# Tuning a minibinder against a HIT domain-containing protein

The target is a HIT domain-containing protein from Mycobacteriaceae.

Target sequence: MNLNMTGCGVCGFGLWLPIAQLSASDAGLYDDGRFPGRMLVTAREHHDHLDEMPADELGWFMADVQRASRALRSLPNVQRVNVAVLGNRERHVHAHLIPRRPGESNAKSAPWDGADPRVLLEPATRVELINRLRELLIV

Starting binder sequence: GGSSEYFKEAVKKVKELFENSKVFDVYPYKDKIILSAFTKDGKVIPIEIDKSKITDEEKEEILKIIEENDPDLLKRYYEDYEKYLENI

Modelled complex:
């Protein structure tokens, strides 16, 4: 099945909507109807900060981000993928991969700048996105 | 109103889903309870249970079946899903 369904043994962080297990990361869907396909790429080993990751591990993490970003760019109408490593609330290193499309109310801005109110994905769309992204990532 | 046939089919579907697939998600959405599962070939399949077509007692029985199969699945159903998303 190529999935990691368990949380981090250090902090308990886990993906609620898993998509695929990658080389050094676990990928999941972030349920955001404003940006359909928005993903989390979560480092498998616990680190509080990006700068604490060993160089080799960071390399594999960023290669996973690259692969997931490429999968998102193959979705309909995606012009760009924004990548953000934040962590102000959830400290376990993870990247948000946010597909950007024409016609967004804040198309020229960061995803969080002037964005529409949060709305969840329709259930059928959520299933469709998970299935499609798994196909692209598992190959 | 006329929930008993719907309820019986919902119970059957939930039990079959746990028997034949890996259920990974249970959550409320509008008037529905959504269950999602991975099949053996790695596809996601959903089932939807319309809460407006069952009694509160029937709903609790469905949730009990889910809990008996995997106690951790109800975490999302009882937690504030939007609060979880805000913290990521």
């Amino acid at each position: 099945m190529n999935l990691n369904m368990t949380g981090c043994g250090v902090c308990g962080f886990g993906l609620w909507l898993p998509i695929a297990q990658l080389s050094a990361s676990d990928a999941g869907l972030y349920d955001d109807g404003r940006f359909p396909g928005r993903m989390l790429v979560t480092a498998r080993e616990h680190h509080d900060h990006l700068d604490e990751m060993p160089a080799d591990e960071l390399g594999w993490f960023m290669a996973d981000v690259q692969r997931a970003s490429r999968a998102l760019r193959s979705l309909p109408n995606v012009q760009r993928v924004n990548v953000a490593v934040l962590g102000n609330r959830e400290r376990h290193v993870h990247a948000h991969l946010i597909p950007r499309r024409p016609g967004e109310s804040n198309a020229k801005s960061a995803p969080w700048d002037g964005a529409d109110p949060r709305v969840l994905l329709e259930p059928a769309t959520r299933v469709e996105l998970i299935n499609r992204l798994r196909e692209l990532l598992i190959v | 109103g006329g929930s008993s046939e719907y309820f019986k089919e919902a119970v059957k579907k939930v039990k079959e889903l746990f028997e034949n697939s890996k259920v990974f998600d249970v959550y409320p959405y509008k008037d529905k309870i959504i269950l999602s599962a991975f099949t053996k070939d790695g596809k996601v399949i959903p089932i939807e249970i319309d809460k407006s077509k069952i009694t509160d007692e029937e709903k609790e029985e469905i949730l009990k079946i889910i809990e008996e199969n995997d106690p951790d699945l109800l975490k999302r159903y009882y937690e504030d899903y939007e609060k979880y998303l805000e913290n990521i």

All structures and binding outcomes here are computer predictions, not laboratory measurements.

## The binder's strands and C-terminal end

Problem: Binder F38, on strand 2, lies against target M1, L3, P18 and R134. What does F38E do?

Solution: F38E is predicted to bind more tightly than the start. The glutamate trades the ring's packing for a salt bridge with target R134, suggesting that this spot rewards an opposite charge, although contacts elsewhere also change. This mutant becomes the incumbent, the best design so far and the base for further mutations.

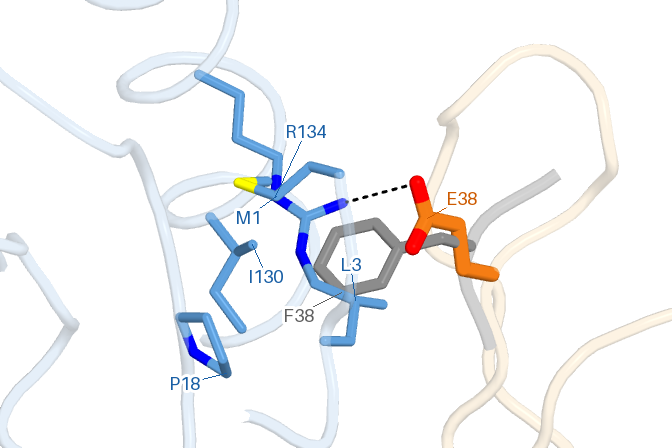
F38E with target M1, L3, P18, I130 and R134, showing the old side chain in gray, the new in orange and target residues in blue. Dashes in these pictures mark polar contacts in a single prediction; the text counts only contacts that most of the models share.

Problem: Binder Y29 sits on strand 1. How does Y29R compare with the incumbent?

Solution: With Y29R, predicted binding is far weaker. The tyrosine rests on target L120, E122 and P123 and hydrogen-bonds to E122, whereas the mutant cannot be placed reliably. Arginine could in principle pair with that glutamate, but the flat ring probably fits this surface better. Y29 stays.

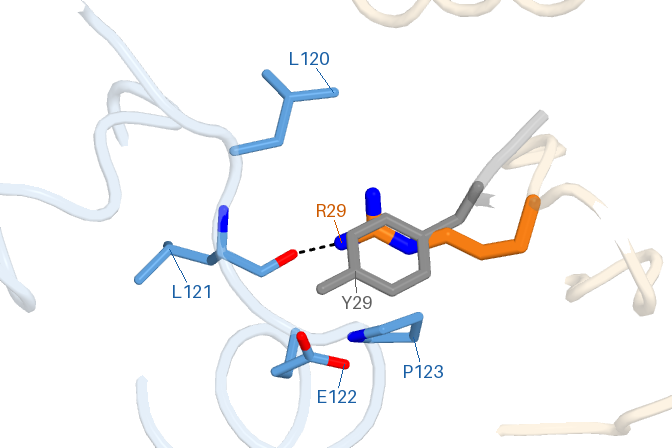
Y29R with target L120, L121, E122 and P123.

Problem: What happens when I88V shortens the binder's C-terminal side chain?

Solution: I88V leaves computed binding about the same. Isoleucine touches target W16 and Y30, while valine only grazes Y30, so this packing seems to contribute little. The incumbent keeps I88.

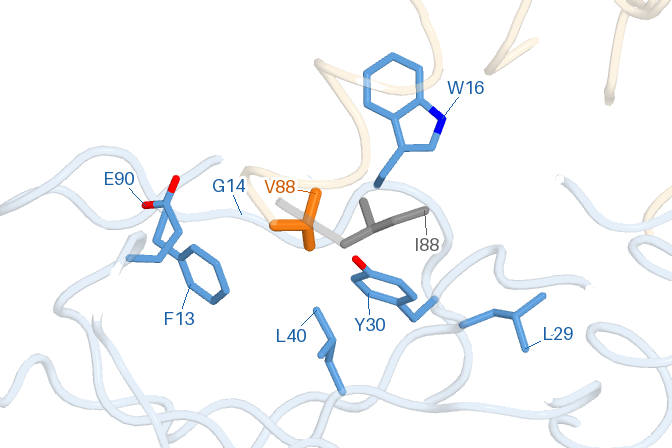
I88V with target F13, G14, W16, L29, Y30, L40 and E90.

Problem: On binder strand 2, I34L swaps one isomer for another. What follows?

Solution: Predicted affinity falls sharply with I34L. Isoleucine sits against target P123, and with leucine no dependable pose emerges. Isoleucine branches at its beta carbon, a shape that suits strands, so moving the branch outward may disturb the strand or its fit against the proline. The mutation is dropped.

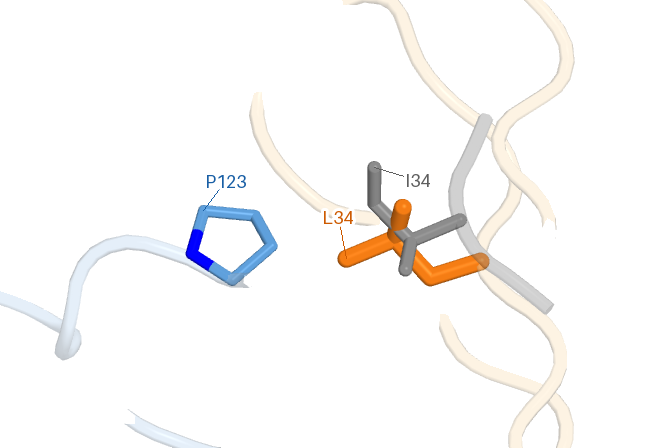
I34L beside target P123.

Problem: Binder E86, on helix 4, forms a salt bridge with target R89. What is the effect of E86A?

Solution: E86A is predicted to bind about as tightly as the incumbent. Alanine loses the bridge and makes no lasting target contact. The ion pair may gain little over leaving both charges in water. E86 is retained.

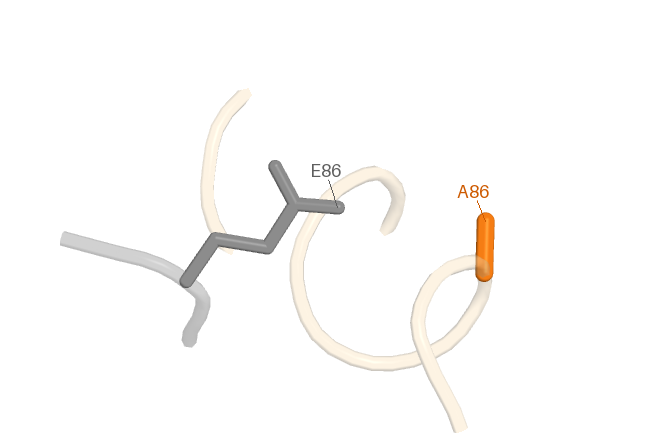
E86A, with the old binder overlaid on the new pose and no target residue near enough to draw.

Problem: V44K + L85V alters binder strand 3 and helix 4 together. How does it fare?

Solution: Computed binding goes down steeply for V44K + L85V. In the incumbent, V44 nestles against target V127 and I130 and makes a backbone hydrogen bond to N131. Binder L85 touches target L120 and makes a backbone hydrogen bond to Y30. The mutant has no trustworthy pose and is set aside. A charge on the hydrophobic face of the target helix is a plausible cause, but neither mutation is tested alone.

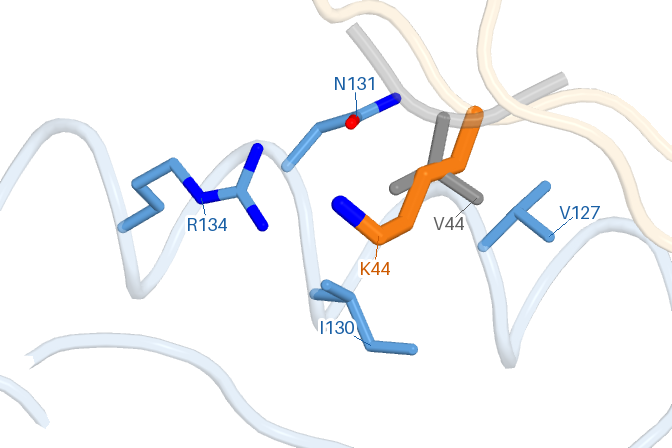
V44K with target V127, I130, N131 and R134.

Problem: Y27H puts a smaller, more polar ring on binder strand 1. What results?

Solution: Y27H is predicted to bind more weakly. Tyrosine lies against target R126, whereas histidine hydrogen-bonds to it. The new bond apparently does not repay the loss of a broad ring alongside the arginine, and Y27 stays.

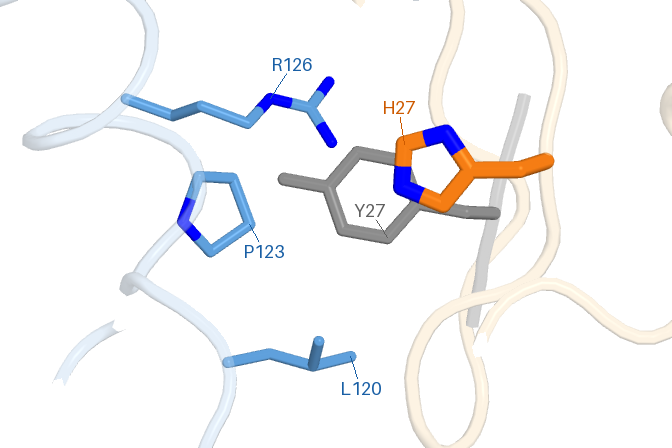
Y27H with target L120, P123 and R126.

Problem: What happens when E38A + E86R replaces two of the binder's glutamates?

Solution: Predicted binding is much weaker for E38A + E86R. Binder A38 touches target M1 but cannot bridge to R134, and binder R86 puts a positive charge near target R89, where there was an attractive pair. Either change could hurt, and this mutant alone cannot separate them. The incumbent stands.

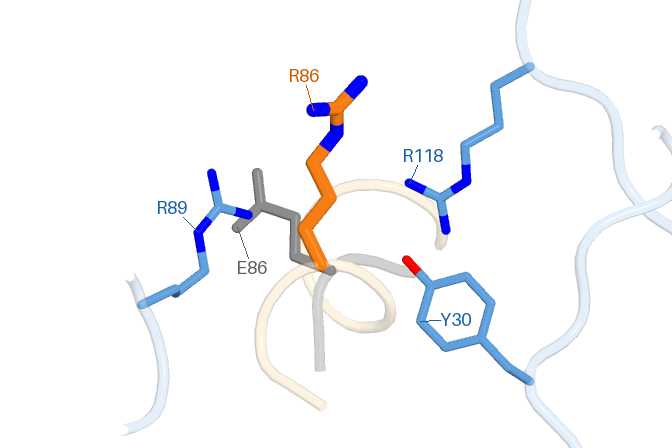
E86R with target Y30, R89 and R118.

Problem: Binder F24, on strand 1, only brushes target W16 and L17. What does F24N do?

Solution: Predicted affinity falls with F24N. Asparagine holds no steady contact with the target. Even light hydrophobic contact may be useful here, or the ring may support the strand; such sparse contacts do not settle it. F24 is kept.

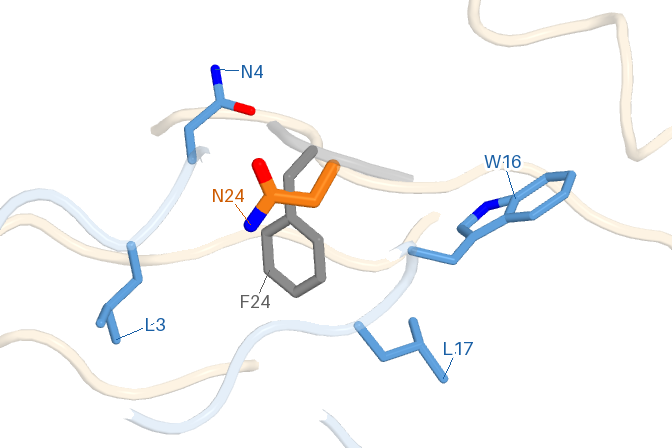
F24N with target L3, N4, W16 and L17.

Problem: D25N removes a charge from binder strand 1 while nearly preserving shape. How does it compare?

Solution: D25N is predicted to bind far more weakly. The salt bridge with target R126 disappears, and asparagine instead touches target M5 and hydrogen-bonds to the backbone of W16. Binder Y29 and K30 also lose their hold on target E122. The aspartate, which stays, therefore seems to anchor this whole stretch.

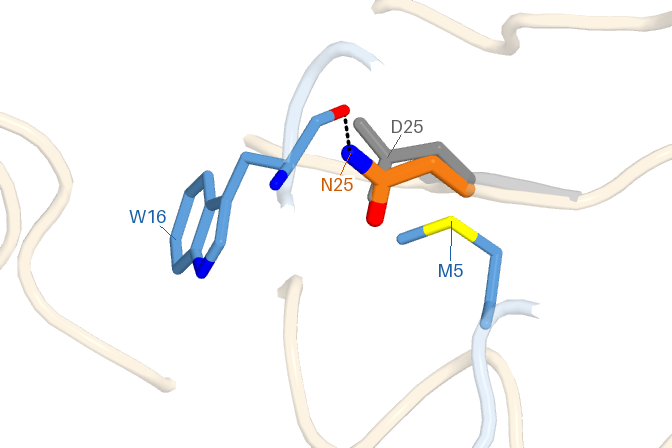
D25N with target M5 and W16, the old binder overlaid on the new pose.

Problem: What does the binder's charge reversal E86R do by itself?

Solution: With E86R alone, predicted binding is essentially unchanged. The bridge to target R89 is lost and the arginine finds no stable partner, much as with alanine. This points to E38A as the likely source of the earlier double mutant's loss, and suggests that salt bridges differ greatly in value. The incumbent remains.

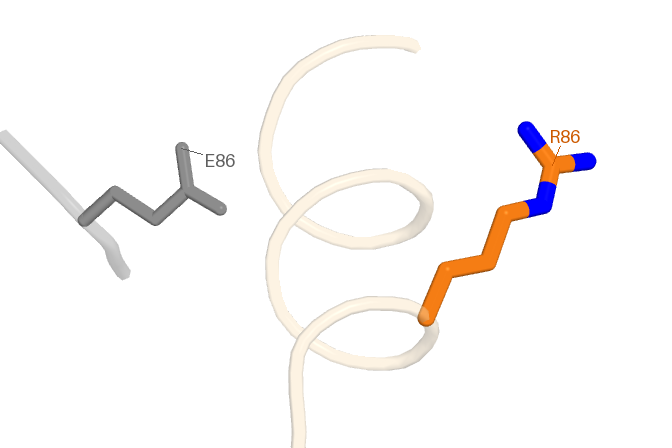
E86R, with the old binder overlaid on the new pose and no target residue within drawing range.

## Around target P123 and the neighboring loops

Problem: I34V + E48T shortens side chains on binder strands 2 and 3. What is the outcome?

Solution: Computed binding goes up with I34V + E48T, which becomes the incumbent. Valine preserves the contact with target P123, while threonine gives up the glutamate's faint touch on that proline. Both new residues are beta-branched and may suit their strands, but the contacts do not explain the gain, and neither mutation can take sole credit.

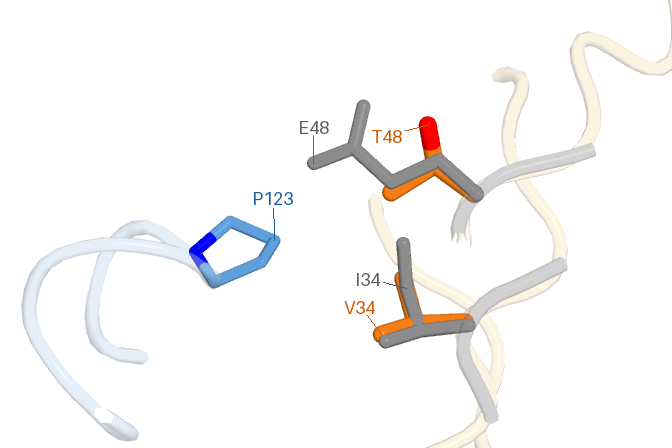
I34V + E48T beside target P123.

Problem: Y84W enlarges an aromatic ring on binder helix 4. How does it fare?

Solution: Predicted affinity holds about level with Y84W. The tyrosine has no persistent target contact in this incumbent, while tryptophan reaches target R118. An added contact need not bring an advantage, and Y84 stays.

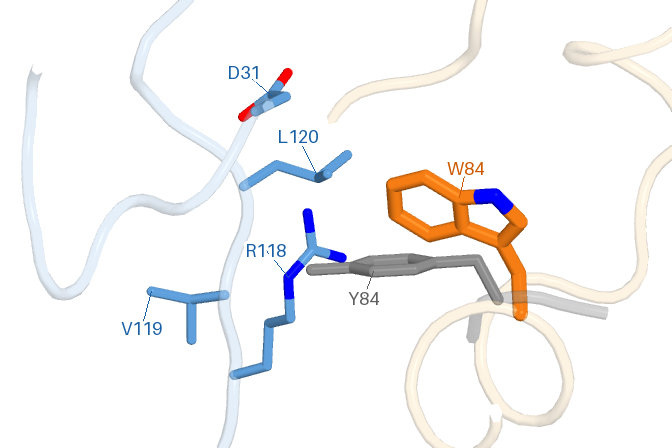
Y84W with target D31, R118, V119 and L120.

Problem: What comes of V34M + D80K, which changes strand 2 and a loop of the binder?

Solution: V34M + D80K is predicted to bind much more weakly and is discarded. Methionine still meets target P123, and lysine reaches target W16 where aspartate had no regular partner. Losing the beta branch at binder position 34 would fit the I34L result, but the charge reversal could also be responsible.

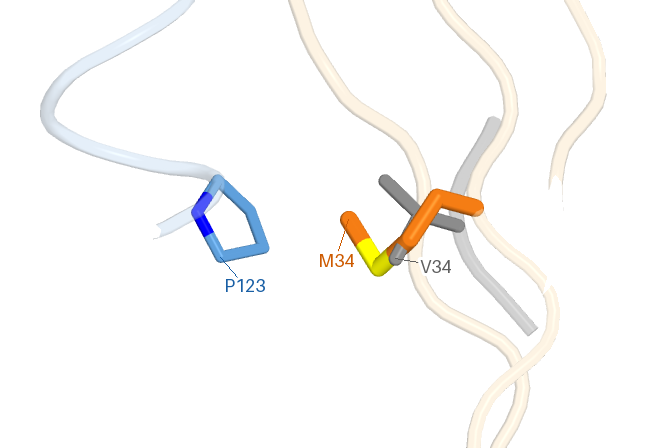
V34M beside target P123.

Problem: Binder R76, in a loop, leans on target W16. What does R76Y do?

Solution: Predicted affinity rises with R76Y, making it the incumbent. The tyrosine itself keeps no steady target contact. Instead the binder shifts, bringing its L85 against target V119 and giving its I88 a backbone hydrogen bond to target R118. The benefit is probably indirect, through a better seating of the C-terminal end.

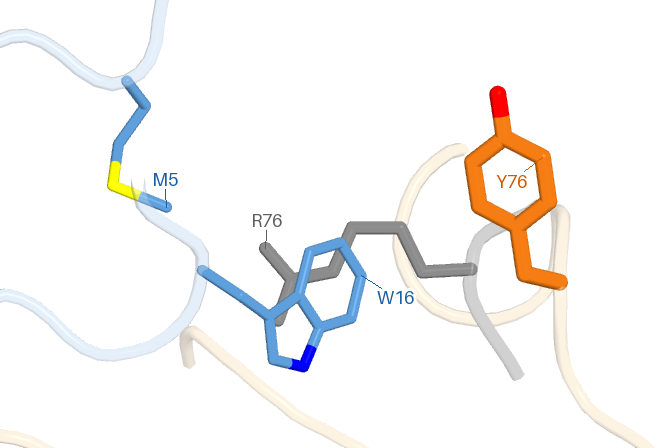
R76Y with target M5 and W16.

Problem: Binder Y27 now lies against target L120 and R126. What follows from Y27G?

Solution: Computed binding goes far down with Y27G. Glycine loses both contacts, and a new touch between binder D25 and target L17 does not compensate. Together with Y27H, this suggests a need for a large ring, though glycine may also loosen the strand. Y27 is retained.

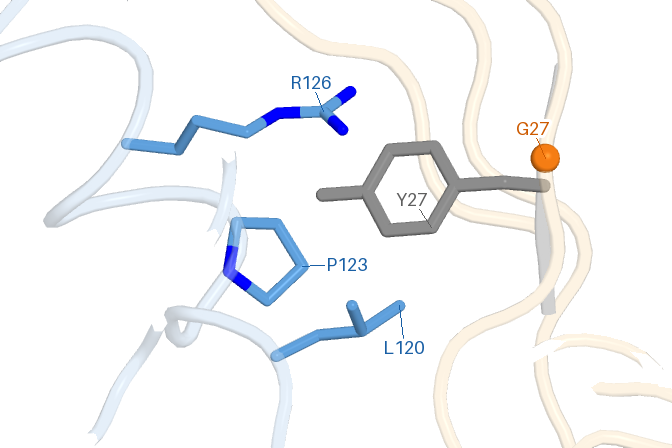
Y27G with target L120, P123 and R126.

Problem: In the incumbent, binder Y84 rests on target L120. How does Y84E compare?

Solution: Predicted binding is weaker with Y84E. The glutamate lies against target W16 instead, and the pose moves. Binder F24 gains contact with target L3, but binder I88 loses its hydrogen bond to target R118. Since tryptophan was tolerated earlier, an aromatic residue here may help seat helix 4. Y84 stays.

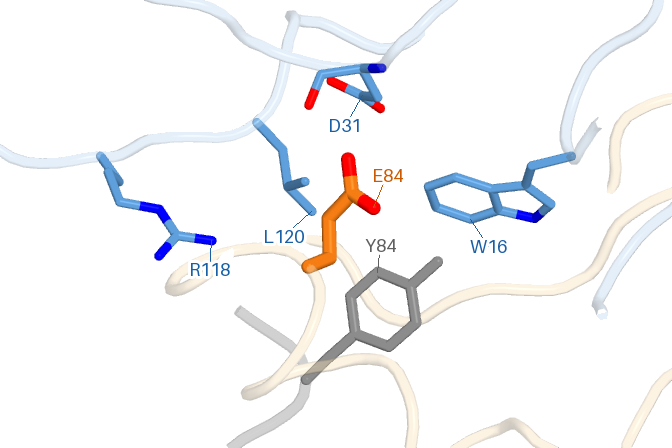
Y84E with target W16, D31, R118 and L120, the old binder overlaid on the new pose.

## The whole interface

The best design overall carries I34V + F38E + E48T + R76Y. It is predicted to bind far more tightly than the start, and its interface is modelled with confidence.

Final binder sequence: GGSSEYFKEAVKKVKELFENSKVFDVYPYKDKIVLSAETKDGKVIPITIDKSKITDEEKEEILKIIEENDPDLLKYYYEDYEKYLENI

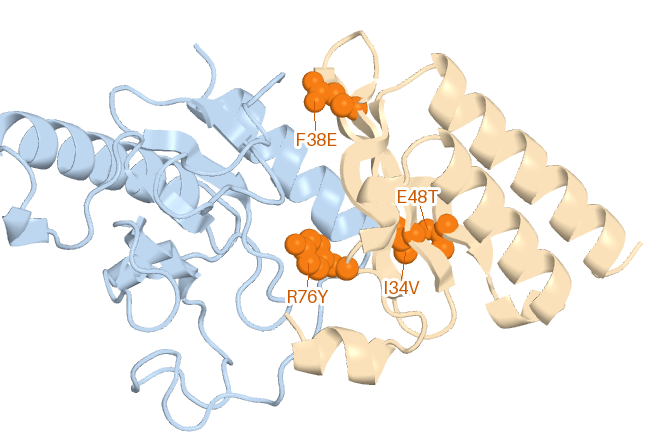
The final complex, with the target in pale blue, the binder in pale orange and side chains that differ from the start as orange spheres.

The predictions favor a binder whose strands meet the target helix running from P123 to E135, with acidic side chains facing its arginines. Binder D25 pairs with target R126, and binder E38 with target R134. The model also shows binder S36 hydrogen-bonding to target R126 and binder K43 pairing with target E135, though neither position is varied.

Around those charges, they favor close hydrophobic packing. Aromatic rings at binder positions 24, 27 and 29 cover target L17, the stretch from L120 to P123, and R126. A beta-branched residue at binder position 34 appears to suit target P123, with valine favored in company with binder T48. Compact, nonpolar binder V44 and P46 cover target V127, and the valine also reaches I130.

Along the target loop from R118 to L120, the favored pose uses binder Y81, an aromatic residue at 84, L85 and I88, apparently helped indirectly by Y76. Binder positions 86 and 88 tolerate the single mutations tried before that pose appears.

The predictions argue against neutralizing binder positions 25 or 38, replacing the rings at 24, 27, 29 or 84 with small or charged residues, and giving up the beta branch at 34. Less certainly, they also disfavor a charge at 44.